# Designing a nanobody against ribosomal protein bS16

The target is small ribosomal subunit protein bS16.

Target sequence: MVVIRLARHGRKNFPFYKIVVSDSRFSVKKRFIERIGFFNPFSLVKEKKFNINIDRFQYWINKGAKPSDRTRNLISKFNSIDT

Starting nanobody, numbered sequentially along its chain: EVQLQASGGGLVQAGGSLRLSCAASGRTSSIKAMAWFRQAPGKEREFVTAILTRLGFTSYTDSVKGRFTISRDNAKNTVYLEMNSLKPEDTAVYYCATASSIDVLYYRPERYIDYWGQGTQVTVSS

This is the structural model for those sequences.
Amino acid sequence: MVVIRLARHGRKNFPFYKIVVSDSRFSVKKRFIERIGFFNPFSLVKEKKFNINIDRFQYWINKGAKPSDRTRNLISKFNSIDT
Amino acid sequence: EVQLQASGGGLVQAGGSLRLSCAASGRTSSIKAMAWFRQAPGKEREFVTAILTRLGFTSYTDSVKGRFTISRDNAKNTVYLEMNSLKPEDTAVYYCATASSIDVLYYRPERYIDYWGQGTQVTVSS
């Protein structure tokens, strides 16, 4: 099953996340199909905190990829910030 | 207390185009996505497309990919459905809908609908 997940990078207590498309059978740190975005919780600049390539996200959703719970929560948060 | 006003339906020949619109009013602050569904005679209502209100992420059912485009007006809670290369099997009542969950994009979308519009008829003649 193809999933859209957060892959943790960075240091202990200072994580940086890549938003990746991966096969759920493999560790996301070792194998992923495509990186489509990022989430940097420690960025002080709003534009550098979260981004996702909308076209690639849509492509994989249309192919049946499922976002993980953490990915869904992140998208929901940023979809609500200015409304 | 969200009100949805859809318009733009009608009769068109196969290969033709239509543009539907849907405006949301009332307590719209909880709306996270807007969607189009359709129901053909004798069938269950099915998902057509959805868009996230701020991020603009979209999803389409396979039968309409490349022919239909959802878009939104950034200033208002209004969405549009551009329907091109229409086929007789696109004949249905088209419903605008709102959701408070982004899951409407990909997982059993009808589960996440909070409010439905009254529907607008689209008829595609052969």

Every structure and every effect on binding described here is a computed prediction, not a measurement.

## The CDR2 and CDR3 loops

The first mutant combines S59Y in CDR2 with D103N and Y107F in CDR3. In the parent, the best design so far, Asp103 forms a salt bridge with the target's Arg72, Ser59 grazes target Gln58, Ile61 and Asn62, and Tyr107 grazes target Lys66. The set is predicted to impair binding, and no reliable complex emerges. Losing the charge that pairs with Arg72 is a plausible cause.

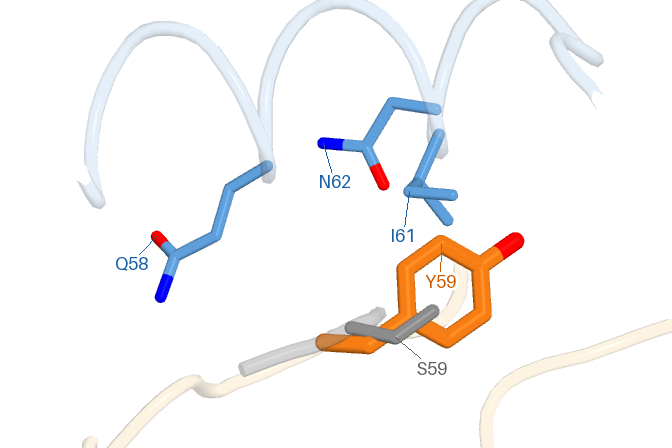
S59Y beside target Gln58, Ile61 and Asn62, with the old side chain gray, the new one orange and target residues blue. Dashes in these pictures mark polar contacts in a single prediction; only those that persist from model to model count as bonds in the text.

L55Y and T58I both alter CDR2. The binder's Leu55 rests against target Phe50, Ile75, Phe78 and Asn79, with a backbone hydrogen bond to Asn79, while its Thr58 hydrogen-bonds to target Gln58. The pair is predicted to impair binding severely and cannot be placed with confidence. Tyrosine may bring a hydroxyl into an oily patch, and isoleucine has no side-chain hydrogen bond to offer.

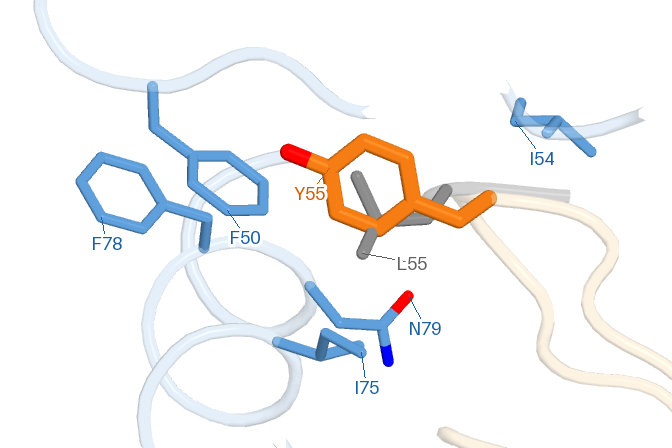
L55Y among target Phe50, Ile54, Ile75, Phe78 and Asn79.

L55I changes the same leucine, and L105I changes one that only brushes target Phe57 and Ile61. Predicted binding is impaired, and the pose is uncertain. Both mutations preserve size and hydrophobicity, so moving the branch point nearer the backbone may be what matters.

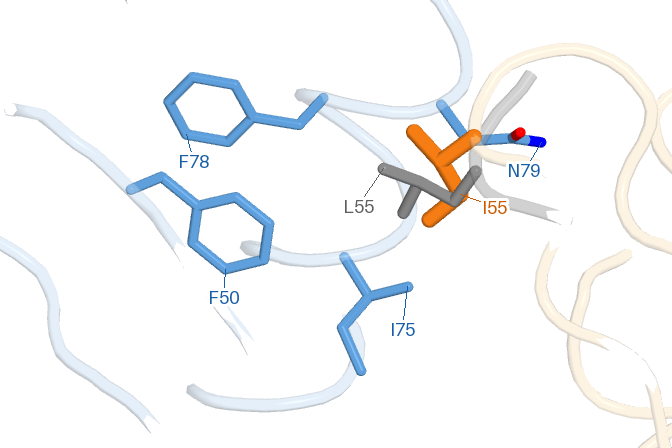
L55I with target Phe50, Ile75, Phe78 and Asn79.

Next come G56T and Y106L. The binder's Gly56 lightly meets target Ile54, and its Tyr106 lies against target Ile61, Pro67 and Arg72. This mutant is predicted to impair binding and has no dependable pose. Leucine may cover less of the patch than a ring, or threonine may restrict the CDR2 backbone.

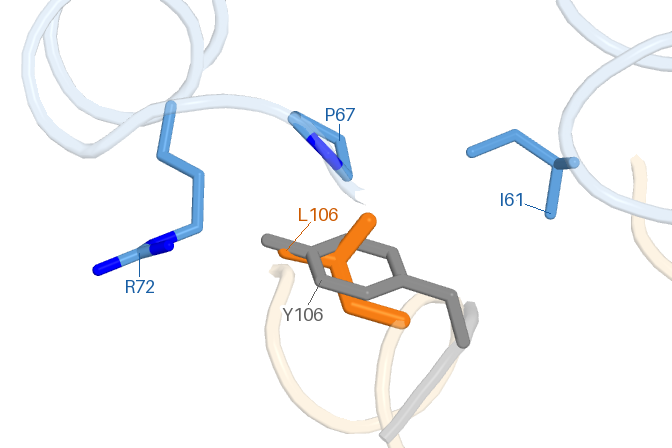
Y106L laid onto the parent's pose, near target Ile61, Pro67 and Arg72.

## Around the target's Asn79

R54Y and T58Y place tyrosines in CDR2. The binder's Arg54 contacts target Asn79 and Asp82 but sits near the like charge of target Lys46; its Thr58 hydrogen-bonds to target Gln58. Together they are predicted to improve binding, and this mutant becomes the parent. Tyr54 keeps a backbone hydrogen bond to target Asn79 and spreads over Asn79, Ser80 and Ile81. Tyr58 lies against target Ile54 and Gln58 and hydrogen-bonds to target Asp55. Relief of charge repulsion and broader packing could both contribute.

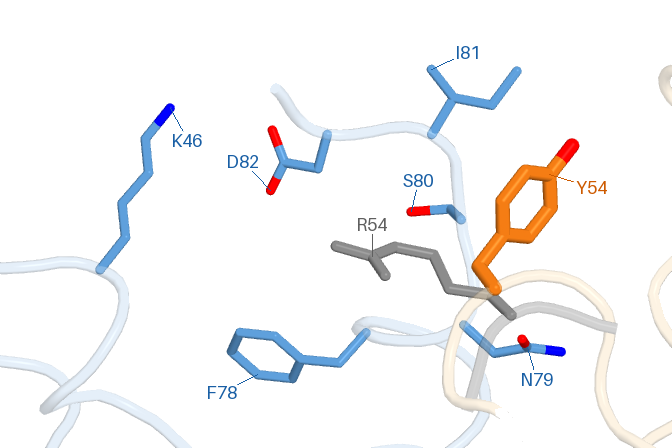
R54Y near target Lys46, Asn79, Ser80, Ile81 and Asp82.

L52H, L55I and I102H replace aliphatic binder residues. Leu52 touches target Asn79, Leu55 occupies the patch around target Phe78, and Ile102 leans on target Arg72 and Ile75. The mutations are predicted to impair binding greatly, leaving no trustworthy pose. Polar histidines may be poor substitutes in these close contacts.

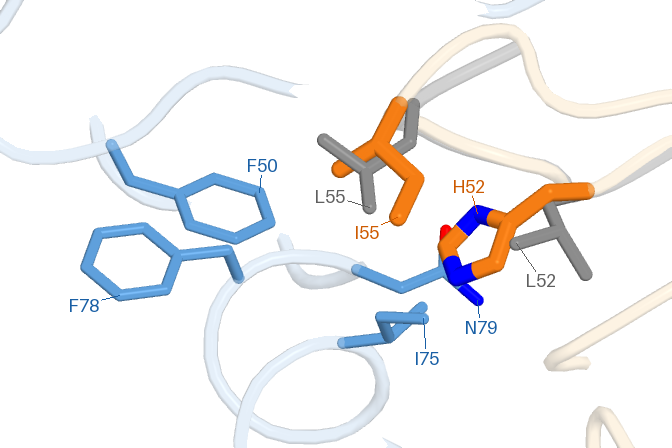
L55I and L52H overlaid on the parent's pose, with target Phe50, Ile75, Phe78 and Asn79.

K32Q, F57I and Y106F span all three CDRs. The binder's Lys32 makes a backbone hydrogen bond to target Asn79. Its Phe57 contacts target Ile52, Ile54, Phe57 and Ile75, and its Tyr106 covers target Ile61, Pro67 and Arg72. The combination is predicted to improve binding and is carried forward.

Gln32 adds hydrogen bonds to target Ser76 and Asn79, Ile57 sits against target Ile54, Phe57 and Gln58, and Phe106 keeps the tyrosine's partners. Nearby, the binder's Leu55 trades target Phe50 and Ile75 for Ile54, while its Tyr58 leaves Ile54 and gains a backbone hydrogen bond to Gln58. Glutamine's amide, which both donates and accepts hydrogen bonds, may help, though no mutation is tested alone.

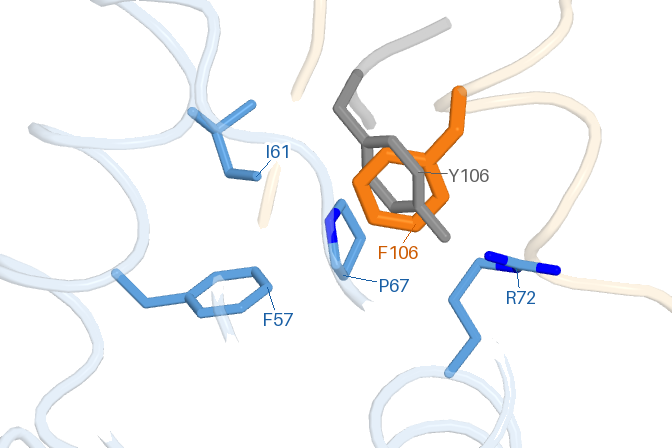
Y106F against target Phe57, Ile61, Pro67 and Arg72.

In the mutant with Q32Y, L52T and I57V, the outgoing residues are Gln32, bonded to target Ser76 and Asn79; Leu52, touching target Asn79; and Ile57, against target Ile54, Phe57 and Gln58. The changes are predicted to impair binding sharply. Tyr32 retains only the backbone bond to Asn79, Thr52 scarcely reaches Asn79, and Val57 loses Gln58. Lost hydrogen bonds and looser packing probably add up.

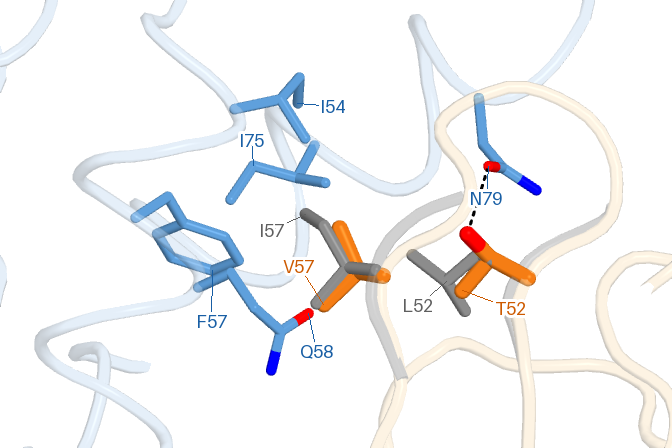
I57V and L52T with target Ile54, Phe57, Gln58, Ile75 and Asn79.

## The target's helical face

L55F, I57L and Y107R come next. The binder's Leu55 now touches target Ile54 and Asn79, its Ile57 meets target Ile54, Phe57 and Gln58, and its Tyr107 rests on and hydrogen-bonds to target Arg72. Predicted binding is essentially unchanged, so the parent stays. Phe55 additionally reaches target Phe50, Ile75 and Phe78, and Leu57 adds target Ile61, but Arg107 puts a positive charge beside Arg72. Better packing and repulsion may cancel.

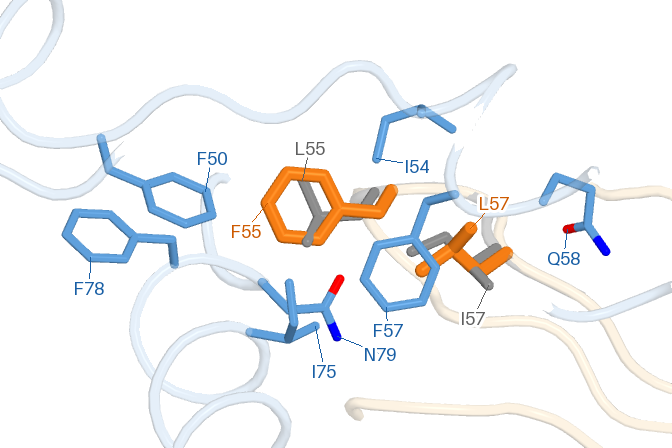
L55F and I57L amid target Phe50, Ile54, Phe57, Gln58, Ile75, Phe78 and Asn79.

L55R and I57S replace the binder's hydrophobic contacts around target Ile54, while D103E lengthens the acid paired with target Arg72. This is predicted to impair binding heavily, and the placement is unreliable. A charge and a small polar group probably suit the oily surface poorly; glutamate's own effect is unknown.

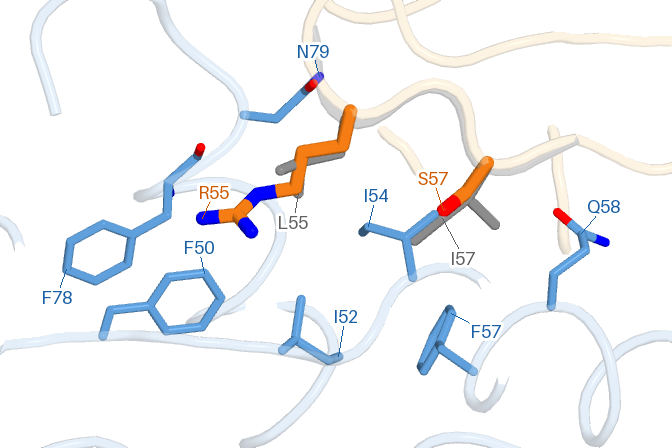
L55R and I57S laid onto the parent's pose, near target Phe50, Ile54, Phe57 and Phe78.

Y54W, L55I and I102R alter Tyr54, which covers target Asn79 to Ile81; Leu55, beside target Ile54 and Asn79; and Ile102, against target Arg72 and Ile75. Predicted binding is strongly impaired, with no convincing complex. An arginine facing target Arg72 could be repelled, although the other mutations may share the blame.

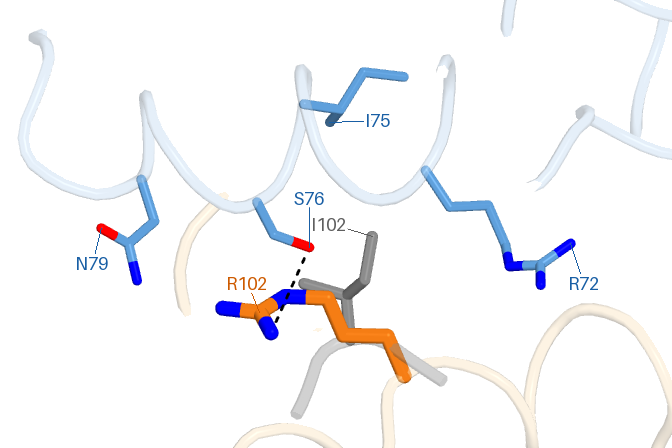
I102R near target Arg72, Ile75, Ser76 and Asn79.

I102S, F106Q and Y107E change CDR3 residues that all touch target Arg72. Ile102 also meets target Ile75, and Phe106 target Ile61 and Pro67. The trio is predicted to impair binding greatly, and its pose is unresolved. Any attraction between glutamate and Arg72 apparently cannot make up for the lost nonpolar surface.

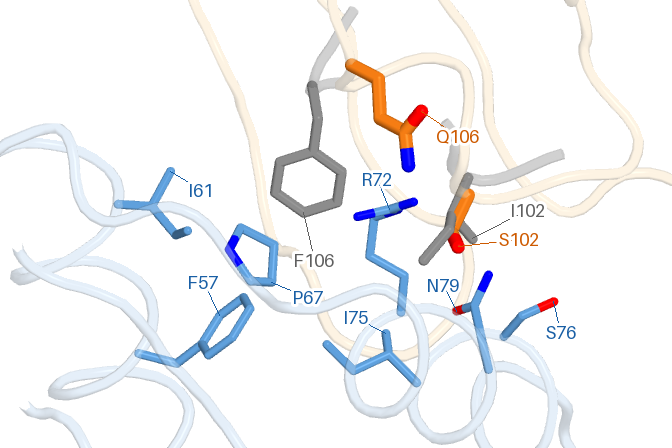
F106Q and I102S overlaid on the parent's pose, with target Ile61, Pro67, Arg72 and Ile75.

L55I, Y58T and F106M replace Leu55, beside target Ile54 and Asn79; Tyr58, along target Gln58; and Phe106, over target Ile61, Pro67 and Arg72. They are predicted to impair binding substantially. Ile55 actually gains target Ile75 and Phe78, but Thr58 keeps only a hydrogen bond to Gln58, and Met106 loses Ile61. Removing the rings may be the cost, though every mutant containing L55I also fares worse than its parent.

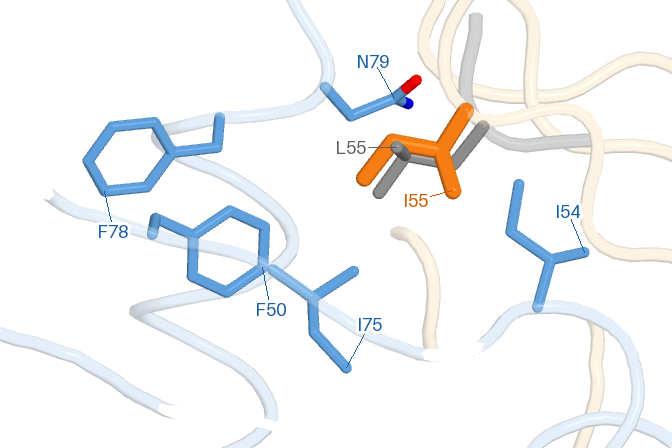
L55I beside target Phe50, Ile54, Ile75, Phe78 and Asn79.

## The surfaces near target Arg72 and Gln58

M34S, Y107L and P109G involve the binder's Met34 and Pro109, which have no steady target contact, and its Tyr107, which lies on and hydrogen-bonds to target Arg72. The mutant is predicted to improve binding and becomes the parent. Ser34 and Gly109 make no steady contact either, and Leu107 only skims Arg72. The contacts do not explain the gain; a change in loop shape is one possibility.

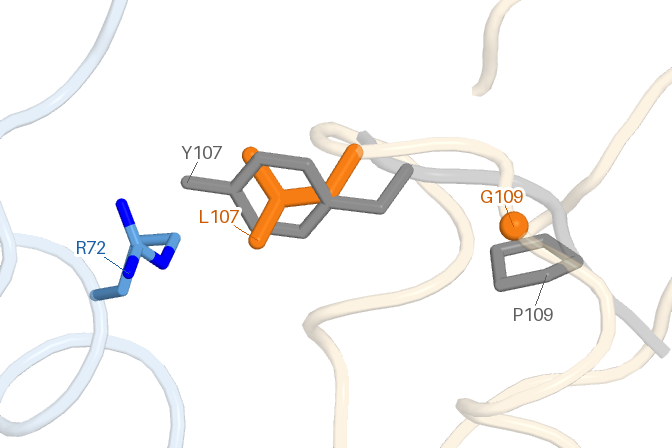
Y107L and P109G shown with target Arg72.

Y54I and F106W replace the binder's rings over target Asn79, Ser80 and Ile81 and over target Phe57, Ile61, Pro67 and Arg72. A large impairment of binding is predicted. Both new residues keep the same partners, and the binder's Gln32 even gains contact with target Ser76. The contacts leave this unexplained, though touching the same residues need not mean fitting them equally well.

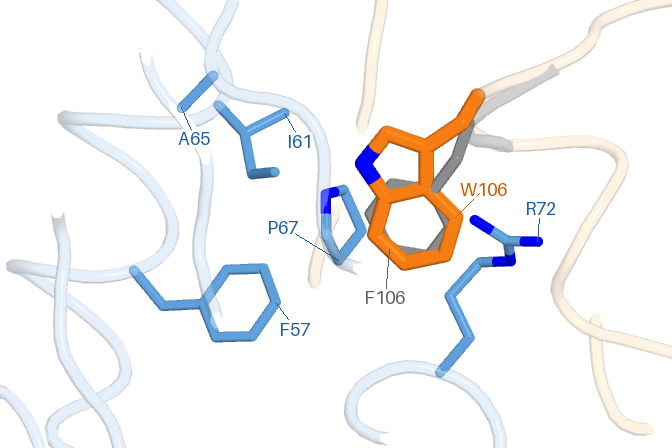
F106W among target Phe57, Ile61, Ala65, Pro67 and Arg72.

L52M, Y58S and F106Y change Leu52, now grazing target Ile75 and Asn79; Tyr58, along target Gln58; and Phe106, on the patch around target Pro67. These are predicted to impair binding severely. Met52 gains packing against target Phe57 and Ile75, but Ser58 only hydrogen-bonds to Gln58, and Tyr106 exchanges target Phe57 and Ile61 for Lys66. The binder's Gln32 and Ile102 also lose interactions with target Ser76. The hydroxyl at 106 may steer the ring away from the hydrophobic residues.

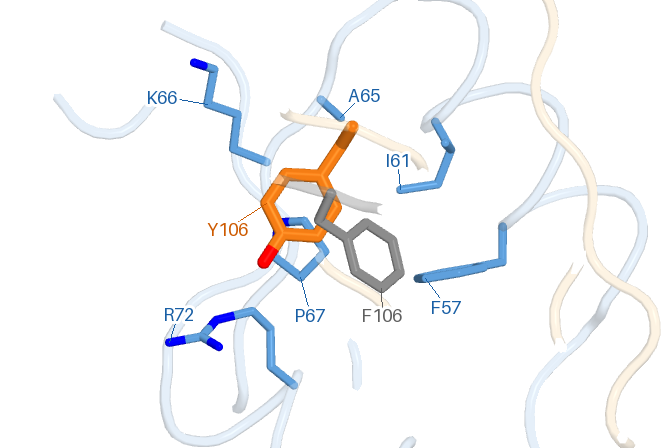
F106Y with target Phe57, Ile61, Lys66, Pro67 and Arg72.

Y54H, L55K and Y58M all fall in CDR2, where Tyr54 covers target Asn79 to Ile81, Leu55 meets target Ile54, Phe78 and Asn79, and Tyr58 lines target Gln58. Binding is predicted to be greatly impaired. His54 and Lys55 touch only Asn79, Met58 keeps just the backbone bond to Gln58, and the binder's Gln32 loses its bond to the Asn79 backbone. The loop seems to give up much of its packing.

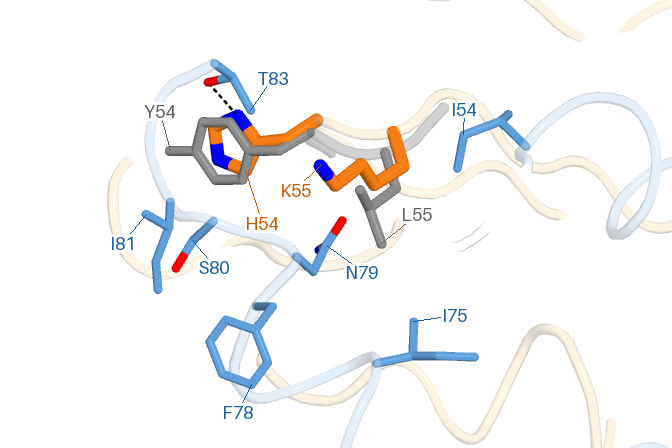
L55K and Y54H near target Ile54, Phe78, Asn79, Ser80 and Ile81.

L52S and Y58R replace Leu52, in light contact with target Ile75 and Asn79, and Tyr58, against target Gln58. The pair is predicted to impair binding sharply, despite a new backbone hydrogen bond from the binder's Ile102 to target Ser76. Ser52 just brushes Asn79, and Arg58 keeps the backbone bond to Gln58 without the packing. The ring is probably missed, and leucine may help support the loop.

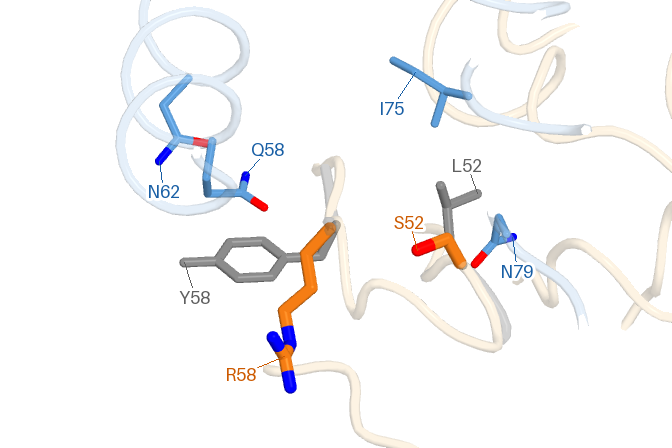
Y58R and L52S with target Gln58, Asn62, Ile75 and Asn79.

## What this target wants from a binder

The best design carries K32Q, M34S, R54Y, F57I, T58Y, Y106F, Y107L and P109G. It is predicted to bind far better than the starting nanobody, through a confidently modelled interface.

Final sequence: EVQLQASGGGLVQAGGSLRLSCAASGRTSSIQASAWFRQAPGKEREFVTAILTYLGIYSYTDSVKGRFTISRDNAKNTVYLEMNSLKPEDTAVYYCATASSIDVLFLRGERYIDYWGQGTQVTVSS

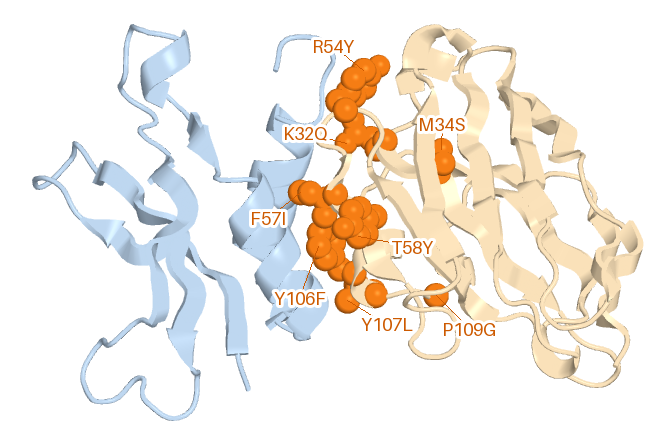
The final complex, with the target pale blue, the binder pale orange and side chains that differ from the start as orange spheres.

Because the mutations come in groups, preferences at single positions are inferences. Around target Asn79, the predictions favor glutamine at binder position 32, which also bonds to target Ser76, and tyrosine at 54, which covers target Ser80 and Ile81. Backbone hydrogen bonds tie binder residues 32, 54 and 55 to Asn79.

On the surface formed by target Ile54, Phe57 and Phe78, they favor leucine at binder position 55 and isoleucine at 57, with phenylalanine and leucine, respectively, as possible alternatives. Tyrosine suits 58, along target Gln58, and Leu52 is best retained despite its light contact.

In CDR3, they favor Ile102 against target Ile75, Asp103 paired with target Arg72, and an unsubstituted phenyl ring at 106 over target Ile61 and Pro67. The binder's hydrogen bond from position 107 appears dispensable.

The predictions argue against polar or charged side chains at binder positions 55, 57, 102 and 106, isoleucine at 55, loss of either CDR2 tyrosine, and probably positive charge near target Lys46 or Arg72.